The target was GDP-mannose pyrophosphatase from a Myxococcales bacterium. The site lay where a helix runs alongside an exposed strand, on a surface rich in charged side chains.

Target sequence: MDEPIQGRRSTQSDPPHGLPHEVLWTERRFAVHRVQLPLRGGQREPRALLVHPGAVVMLALLDEERVVLIRNHRWTVDRVLLELPAGTCEPDEPPIEGAARELMEETGYRADRIEALPGFWAAPGTSTEWMHVFEATELSWVGQALEADERIEPVILNQSQIRQALQSGEIADAKSIAVLSRWLIGRESTPL

Starting nanobody: QVQLQESGGGLVQPGGSLRLSCAASGSIPDLRWMGWYRQDPGKGRELVALISISGRIYYAGSVKGRFTISRDNAKNTVYLEMSSLKPEDTAVYYCNALLILTVNTARWFWGQGTQVTVSS

Here is the predicted structure of the unmutated complex.
Amino acid sequence: MDEPIQGRRSTQSDPPHGLPHEVLWTERRFAVHRVQLPLRGGQREPRALLVHPGAVVMLALLDEERVVLIRNHRWTVDRVLLELPAGTCEPDEPPIEGAARELMEETGYRADRIEALPGFWAAPGTSTEWMHVFEATELSWVGQALEADERIEPVILNQSQIRQALQSGEIADAKSIAVLSRWLIGRESTPL
Amino acid sequence: QVQLQESGGGLVQPGGSLRLSCAASGSIPDLRWMGWYRQDPGKGRELVALISISGRIYYAGSVKGRFTISRDNAKNTVYLEMSSLKPEDTAVYYCNALLILTVNTARWFWGQGTQVTVSS
């Protein structure tokens, strides 16, 4: 399949499940719903669900070998993680536009060509977050534009360094592991 | 095809002002971002300002407070009001725009450039 599959985008007030619910809490980036889950036998059980607008993650290629990553301080775990550039989807912004914007803001690179890749669910047991994946190529430096709460430094790694970082656990961010591993699998298919 | 046409460049004295315009023409879908870059001879292109269709704006630090970007979405036109111009603002100024071709592909398009010269 050559066309990437895009998951259903949801808003904090419009979850994809279609079940009875109440909004318990609303934040800037997500909402928490109490959902009435139907069980076998007609009973319903309340469950908490994190309703998320979705996110973009970018595989930014400087060339055949080099990928632009970031060192990103994640306050939620108090660690600097080695990650692919990524960002939360914004209202009324197509995900592909968000990919272009977030890549530039976080890494300082602008991609003149952006193409969708297959996405994935981040944590479907607890969240509606869909990860939109994009390949970004034809990069040029334009300078970062970080938000006040972001502590992000770009870093360039080649394929060998990425393989080592995945194997050692230095890359411990799930979306980055998924996208980079998928990329490496694709490169093992030698055309002959 | 989308074409971008810059206008408004020229020669100005230090401290002067100029207004650049860039109009998009052709088969125009949704131009989500428009903006300006500049290039000195022998150097790469440098961001000056960007503006989204929803009005989000970025400026380079060297022009913040002196340059103002705006757009007219109905005319697919972006403007750059440049004031307090300095000799270091001398460059070719390029318009650009982000074009979403399909839900799966996007590209930035560039104009031909317009010369701005600030000389004393």

Residues are numbered sequentially along each chain, not by an antibody scheme. All structures and binding outcomes here were computed, and none was measured in an assay.

In the starting model, the nanobody's CDR1 and CDR2 faced the helix, while CDR3 paired with the strand through backbone hydrogen bonds. Each variant was built from the best design so far, the template, and compared with it.

The first variant combined Asn96Asp, Thr105Phe and Trp108Ala, all in CDR3. Asn96 had grazed target Arg110, Thr105 had rested on Glu115, and Trp108 had lain against Arg110 and Asp112. Predicted affinity rose, and this became the template. Asp96 formed a salt bridge with Arg110, Phe105 covered both Arg113 and Glu115, and Ala108 kept the backbone hydrogen bond to Asp112. The charge pair and the broader packing were both plausible contributors.

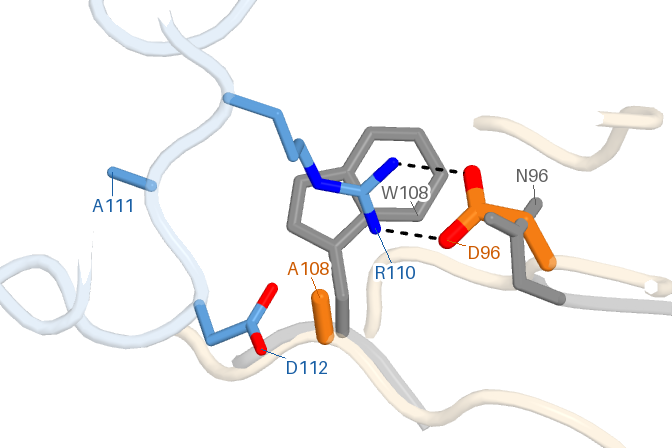
Trp108Ala and Asn96Asp near target Arg110 and Asp112, with old side chains gray, new ones orange and target residues blue. Only one of the repeated predictions is pictured each time, with dashes for its possible hydrogen bonds; some don't hold up in repeat predictions, and the text doesn't count them.

Ile100Leu, Asn104Trp and Phe105Ile also lay in CDR3, where the old residues had met target Pro94 and Ile96, Ala116, and Arg113 and Glu115, respectively. The predicted outcome was essentially no change, and the template stayed. Leu100 kept the same partners, Trp104 reached target Glu3 and Pro4, and Ile105 lost Arg113, so gains and losses may have cancelled.

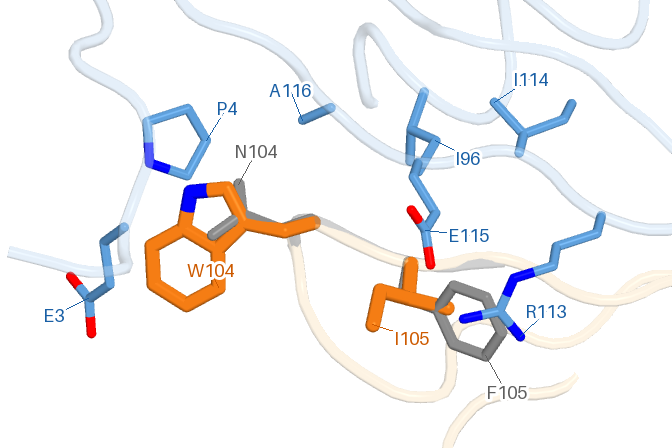
Asn104Trp and Phe105Ile beside target Glu3, Pro4, Arg113, Glu115 and Ala116.

Arg107Thr removed a CDR3 positive charge that had sat near the target's like-charged Arg113. It produced weaker predicted binding and was dropped. Thr107 hydrogen-bonded to the backbone of target Asp112 and the apparent repulsion was gone, so the contacts did not explain the loss.

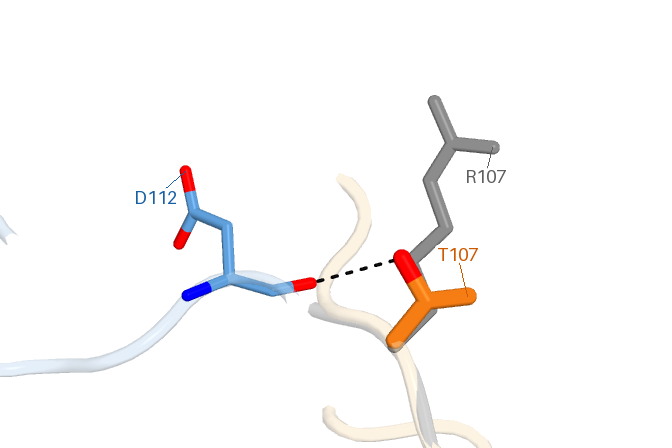
Arg107Thr beside target Asp112.

Leu98Lys and Arg107Tyr paired that position with a CDR3 leucine that had only brushed target Ala100 and Arg110. The variant showed far poorer predicted binding and was discarded. The model could not place it reliably. A lysine near Arg110 may have been unfavorable, though losing Arg107 had already been costly alone.

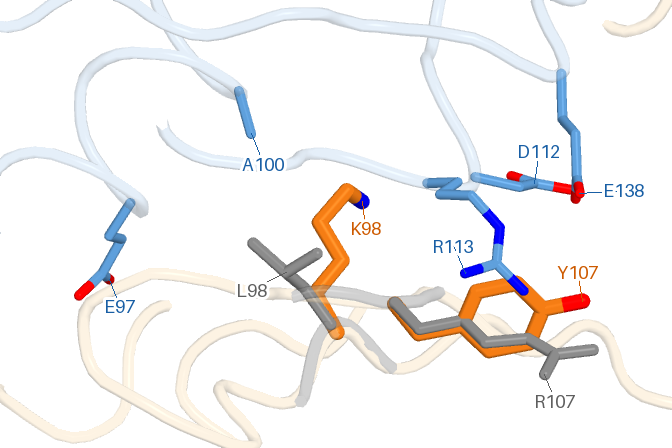
Arg107Tyr and Leu98Lys with target Glu97, Ala100, Asp112, Arg113 and Glu138.

Next came Arg56Lys, Asn104Ser and Phe105Met. Arg56, in CDR2, had formed a salt bridge with target Glu90 while lying near Arg101; the other two had rested on the strand. Predicted affinity was neither gained nor lost, leaving the template in place. Lys56 made no lasting contact, Ser104 kept the backbone bond to Ala116 and added a hydrogen bond to Glu3, and Met105 still covered Arg113 and Glu115. The Glu90 bridge therefore seemed dispensable.

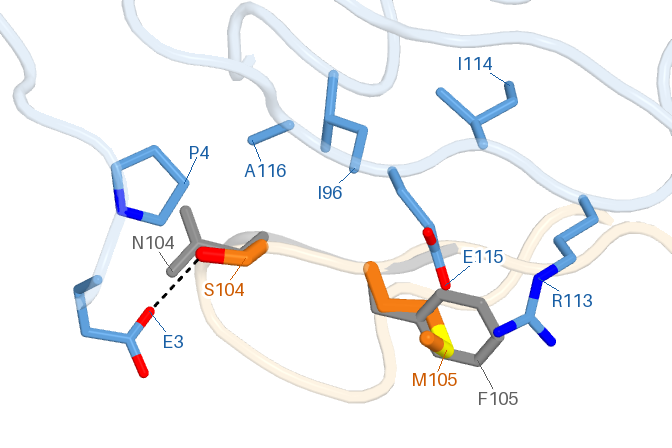
Asn104Ser and Phe105Met near target Glu3, Arg113, Glu115 and Ala116.

Ala108Met lengthened a residue that had touched target Asp112 and paired with its backbone. The prediction was about the same, so alanine stayed. Met108 kept the backbone bond and leaned on Arg110, while binder Tyr58 lost its hold on target Glu105.

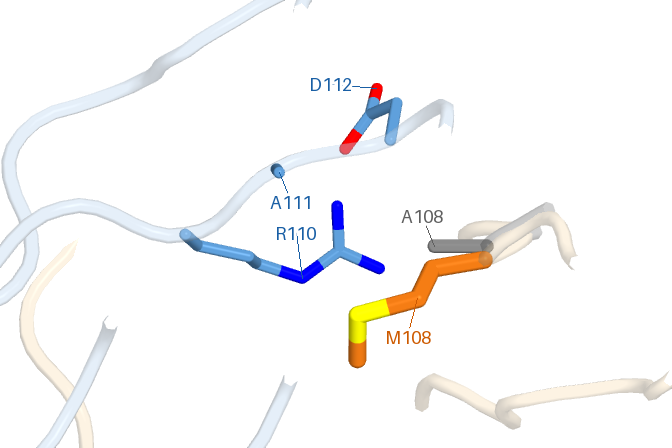
Ala108Met beside target Arg110 and Asp112.

Ala108Ser put a hydroxyl at the same spot against target Asp112. This left modelled binding unaltered and was not adopted either. Serine reproduced alanine's contacts, suggesting that the main chain did most of the work here.

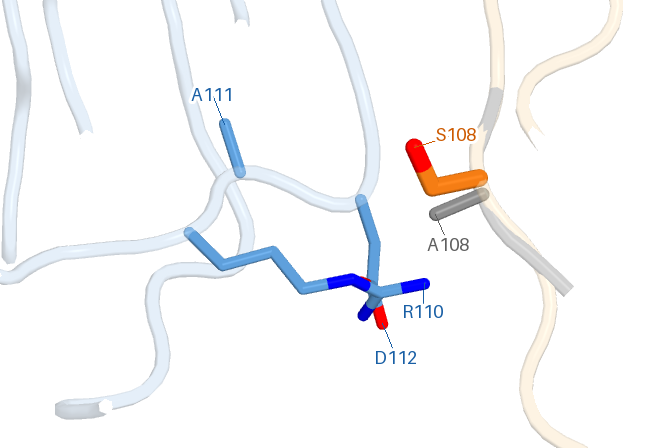
Ala108Ser beside target Arg110 and Asp112.

Ala106Pro replaced a CDR3 residue that had nestled against target Ile96 and paired with the backbone of Ile114. The variant showed much poorer predicted binding and was rejected. No trustworthy pose emerged. Proline lacks an amide hydrogen and restricts the main chain, so it probably disrupted the strand pairing.

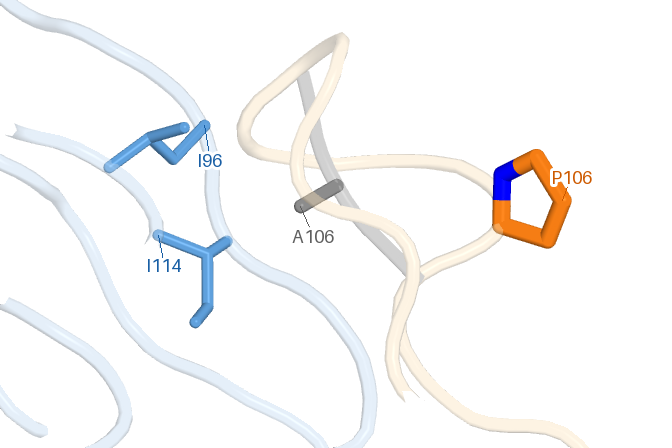
Ala106Pro near target Ile96 and Ile114, with the variant laid onto the template's pose.

Thr102Ser trimmed a CDR3 residue with no persistent target contact. Predicted affinity barely moved, and the template stood. Serine also stayed clear of the target, which probably explained the indifference.

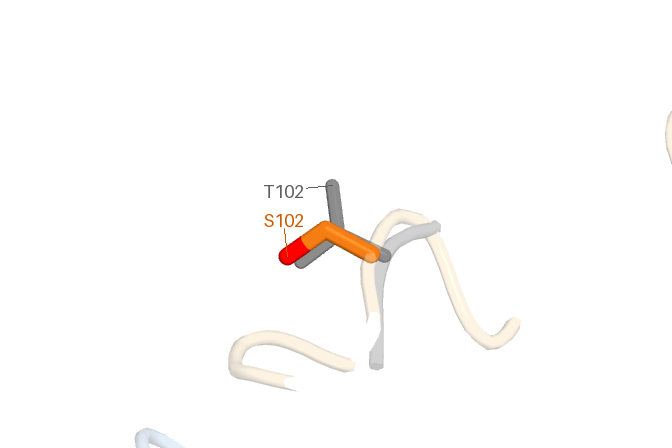
Thr102Ser, with no target residue near enough to be drawn.

Arg32Phe was combined with Ala108Tyr. Arg32, in CDR1, had formed a salt bridge with target Glu97, lain against Pro94 and hydrogen-bonded to the backbone of Asp92; Ala108 had paired with Asp112. A large loss was predicted, and neither mutation was kept. Phe32 merely rested on Glu97, and binder Ile100 lost Pro94. Tyr108 preserved the backbone bond and touched Arg110, making the missing arginine the likelier cause, although tyrosine's bulk could have contributed.

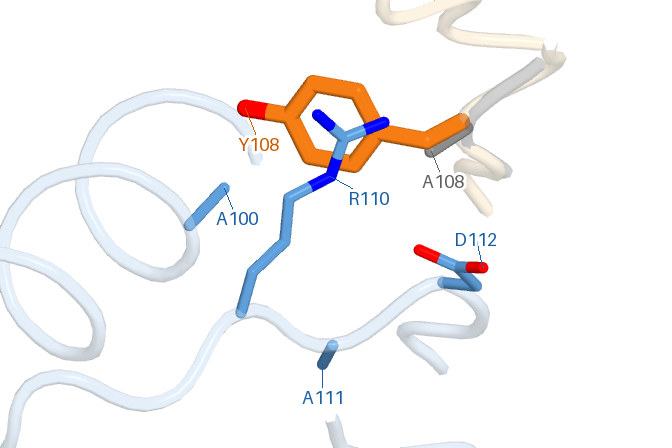
Ala108Tyr near target Ala100, Arg110 and Asp112.

Arg32Leu and Phe105Val altered that same partner of target Glu97 and the ring over Arg113 and Glu115. They produced weaker predicted binding and were set aside. Leu32 touched Glu97 without a charge to offer it, Ile100 again lost Pro94, and Val105 reached only Glu115. Both replacements of Arg32 thus pointed toward its polar contacts mattering, though neither was tested alone.

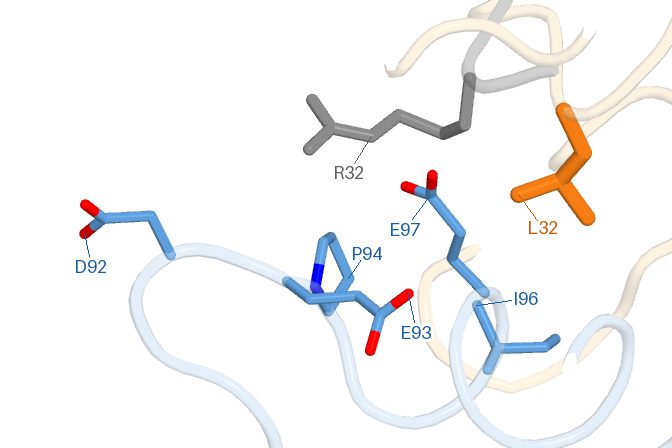
Arg32Leu beside target Asp92, Pro94 and Glu97.

Trp33Phe came with Arg56Tyr. Trp33, in CDR1, had hydrogen-bonded to target Glu97 and lain against Arg101, while Arg56 had bridged to Glu90. The variant showed poorer predicted binding, and the template remained. Phe33 retained the packing but could not donate the hydrogen bond, a possible reason for the loss. Tyr56 met Arg101 and bonded to Glu105, which binder Tyr58 relinquished.

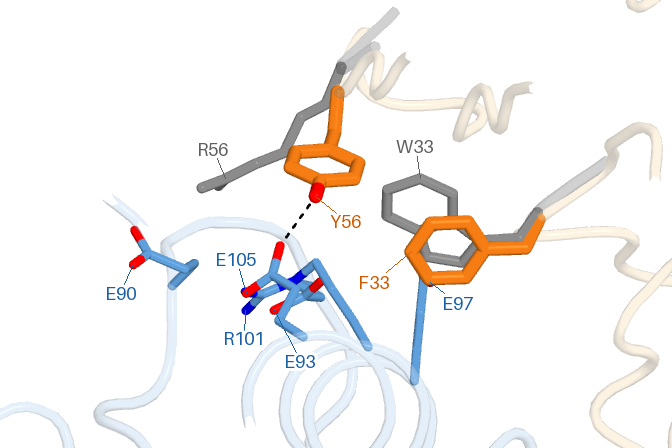
Arg56Tyr and Trp33Phe with target Glu90, Glu97, Arg101 and Glu105.

Trp33Thr put a small polar residue in place of the ring that had met target Glu97 and Arg101. Predicted affinity increased, making this the new template. Thr33 hydrogen-bonded to Glu97 through both side chain and backbone. Binder Leu98 settled against Glu97 and Phe109 gained a backbone bond to Arg110, while the CDR2 contacts with Glu90 and Glu105 lapsed. A compact donor apparently suited Glu97 better than a bulky one.

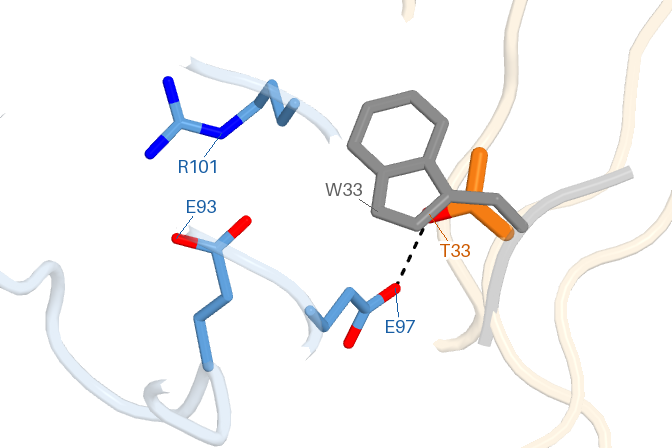
Trp33Thr near target Glu93, Glu97 and Arg101.

Thr33Asp, Tyr58Phe and Phe105Met changed that new partner of target Glu97, a CDR2 tyrosine now resting on Ala145, and the ring over Arg113 and Glu115. The predicted outcome was a loss of affinity, so none was retained. Phe58 and Met105 kept their partners. Asp33 formed a salt bridge with Arg110 but set a negative charge beside Glu97 in place of the hydrogen bonds, probably the main penalty.

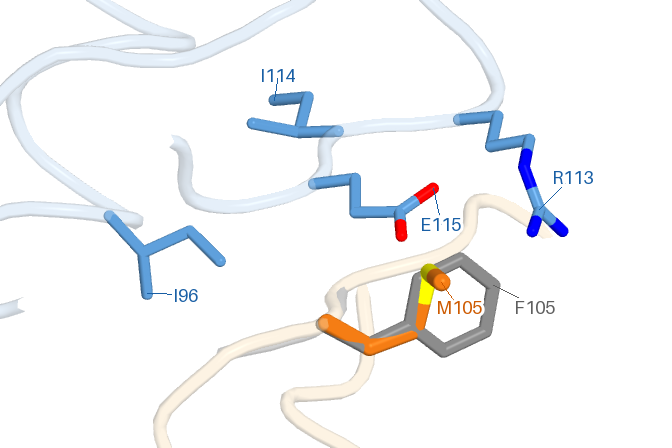
Phe105Met beside target Arg113 and Glu115.

Ile53Val and Tyr58Lys both lay in CDR2, where Ile53 had made no regular contact and Tyr58 had leaned on target Ala145. They produced tighter predicted binding and were carried forward. Val53 remained away from the target, whereas Lys58 formed salt bridges with Glu105 and Glu147. Matching this acidic patch was the likely benefit, although the lysine was not tested alone.

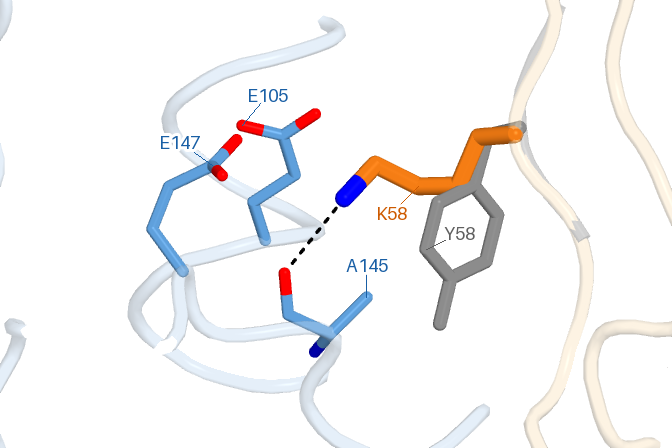
Tyr58Lys with target Glu105, Ala145 and Glu147.

That variant was the best overall, carrying Trp33Thr, Ile53Val, Tyr58Lys, Asn96Asp, Thr105Phe and Trp108Ala. Its interface was modelled with confidence, and it was predicted to bind far better than the starting nanobody.

Final sequence: QVQLQESGGGLVQPGGSLRLSCAASGSIPDLRTMGWYRQDPGKGRELVALISVSGRIKYAGSVKGRFTISRDNAKNTVYLEMSSLKPEDTAVYYCDALLILTVNFARAFWGQGTQVTVSS

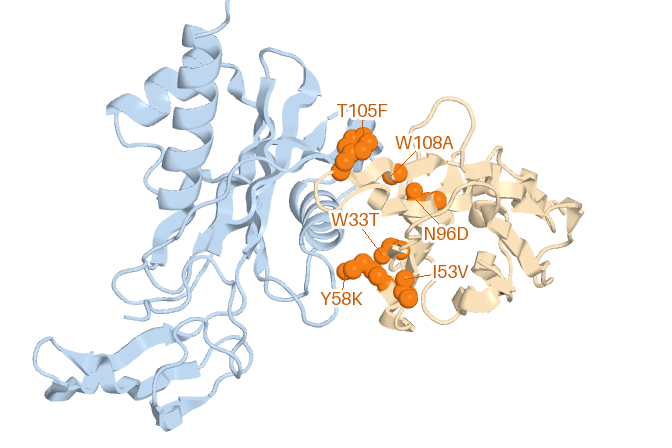
The final complex, with the target pale blue, the binder pale orange and the side chains that differ from the start as orange spheres.

Taken together, the predictions favored a binder that paired with the target's strand and complemented the surrounding charges. Binder positions 104, 106 and 108 supplied backbone bonds to Ala116, Ile114 and Asp112. Alanine suited 106, while 104 and 108 accepted varied side chains, and a sizeable hydrophobic residue at 105 covered Arg113 and Glu115. Target Glu97 was best served by arginine at 32 and a small hydrogen-bond donor at 33, Arg110 by aspartate at 96, and Glu105 and Glu147 by lysine at 58. Arginine was also preferred at 107, perhaps because it could reach target Glu138, as it did in the final model.

The predictions argued against proline at 106 and against removing Arg107. Less certainly, since these came in combinations, they disfavored hydrophobic replacements at 32, phenylalanine or aspartate at 33, and lysine at 98.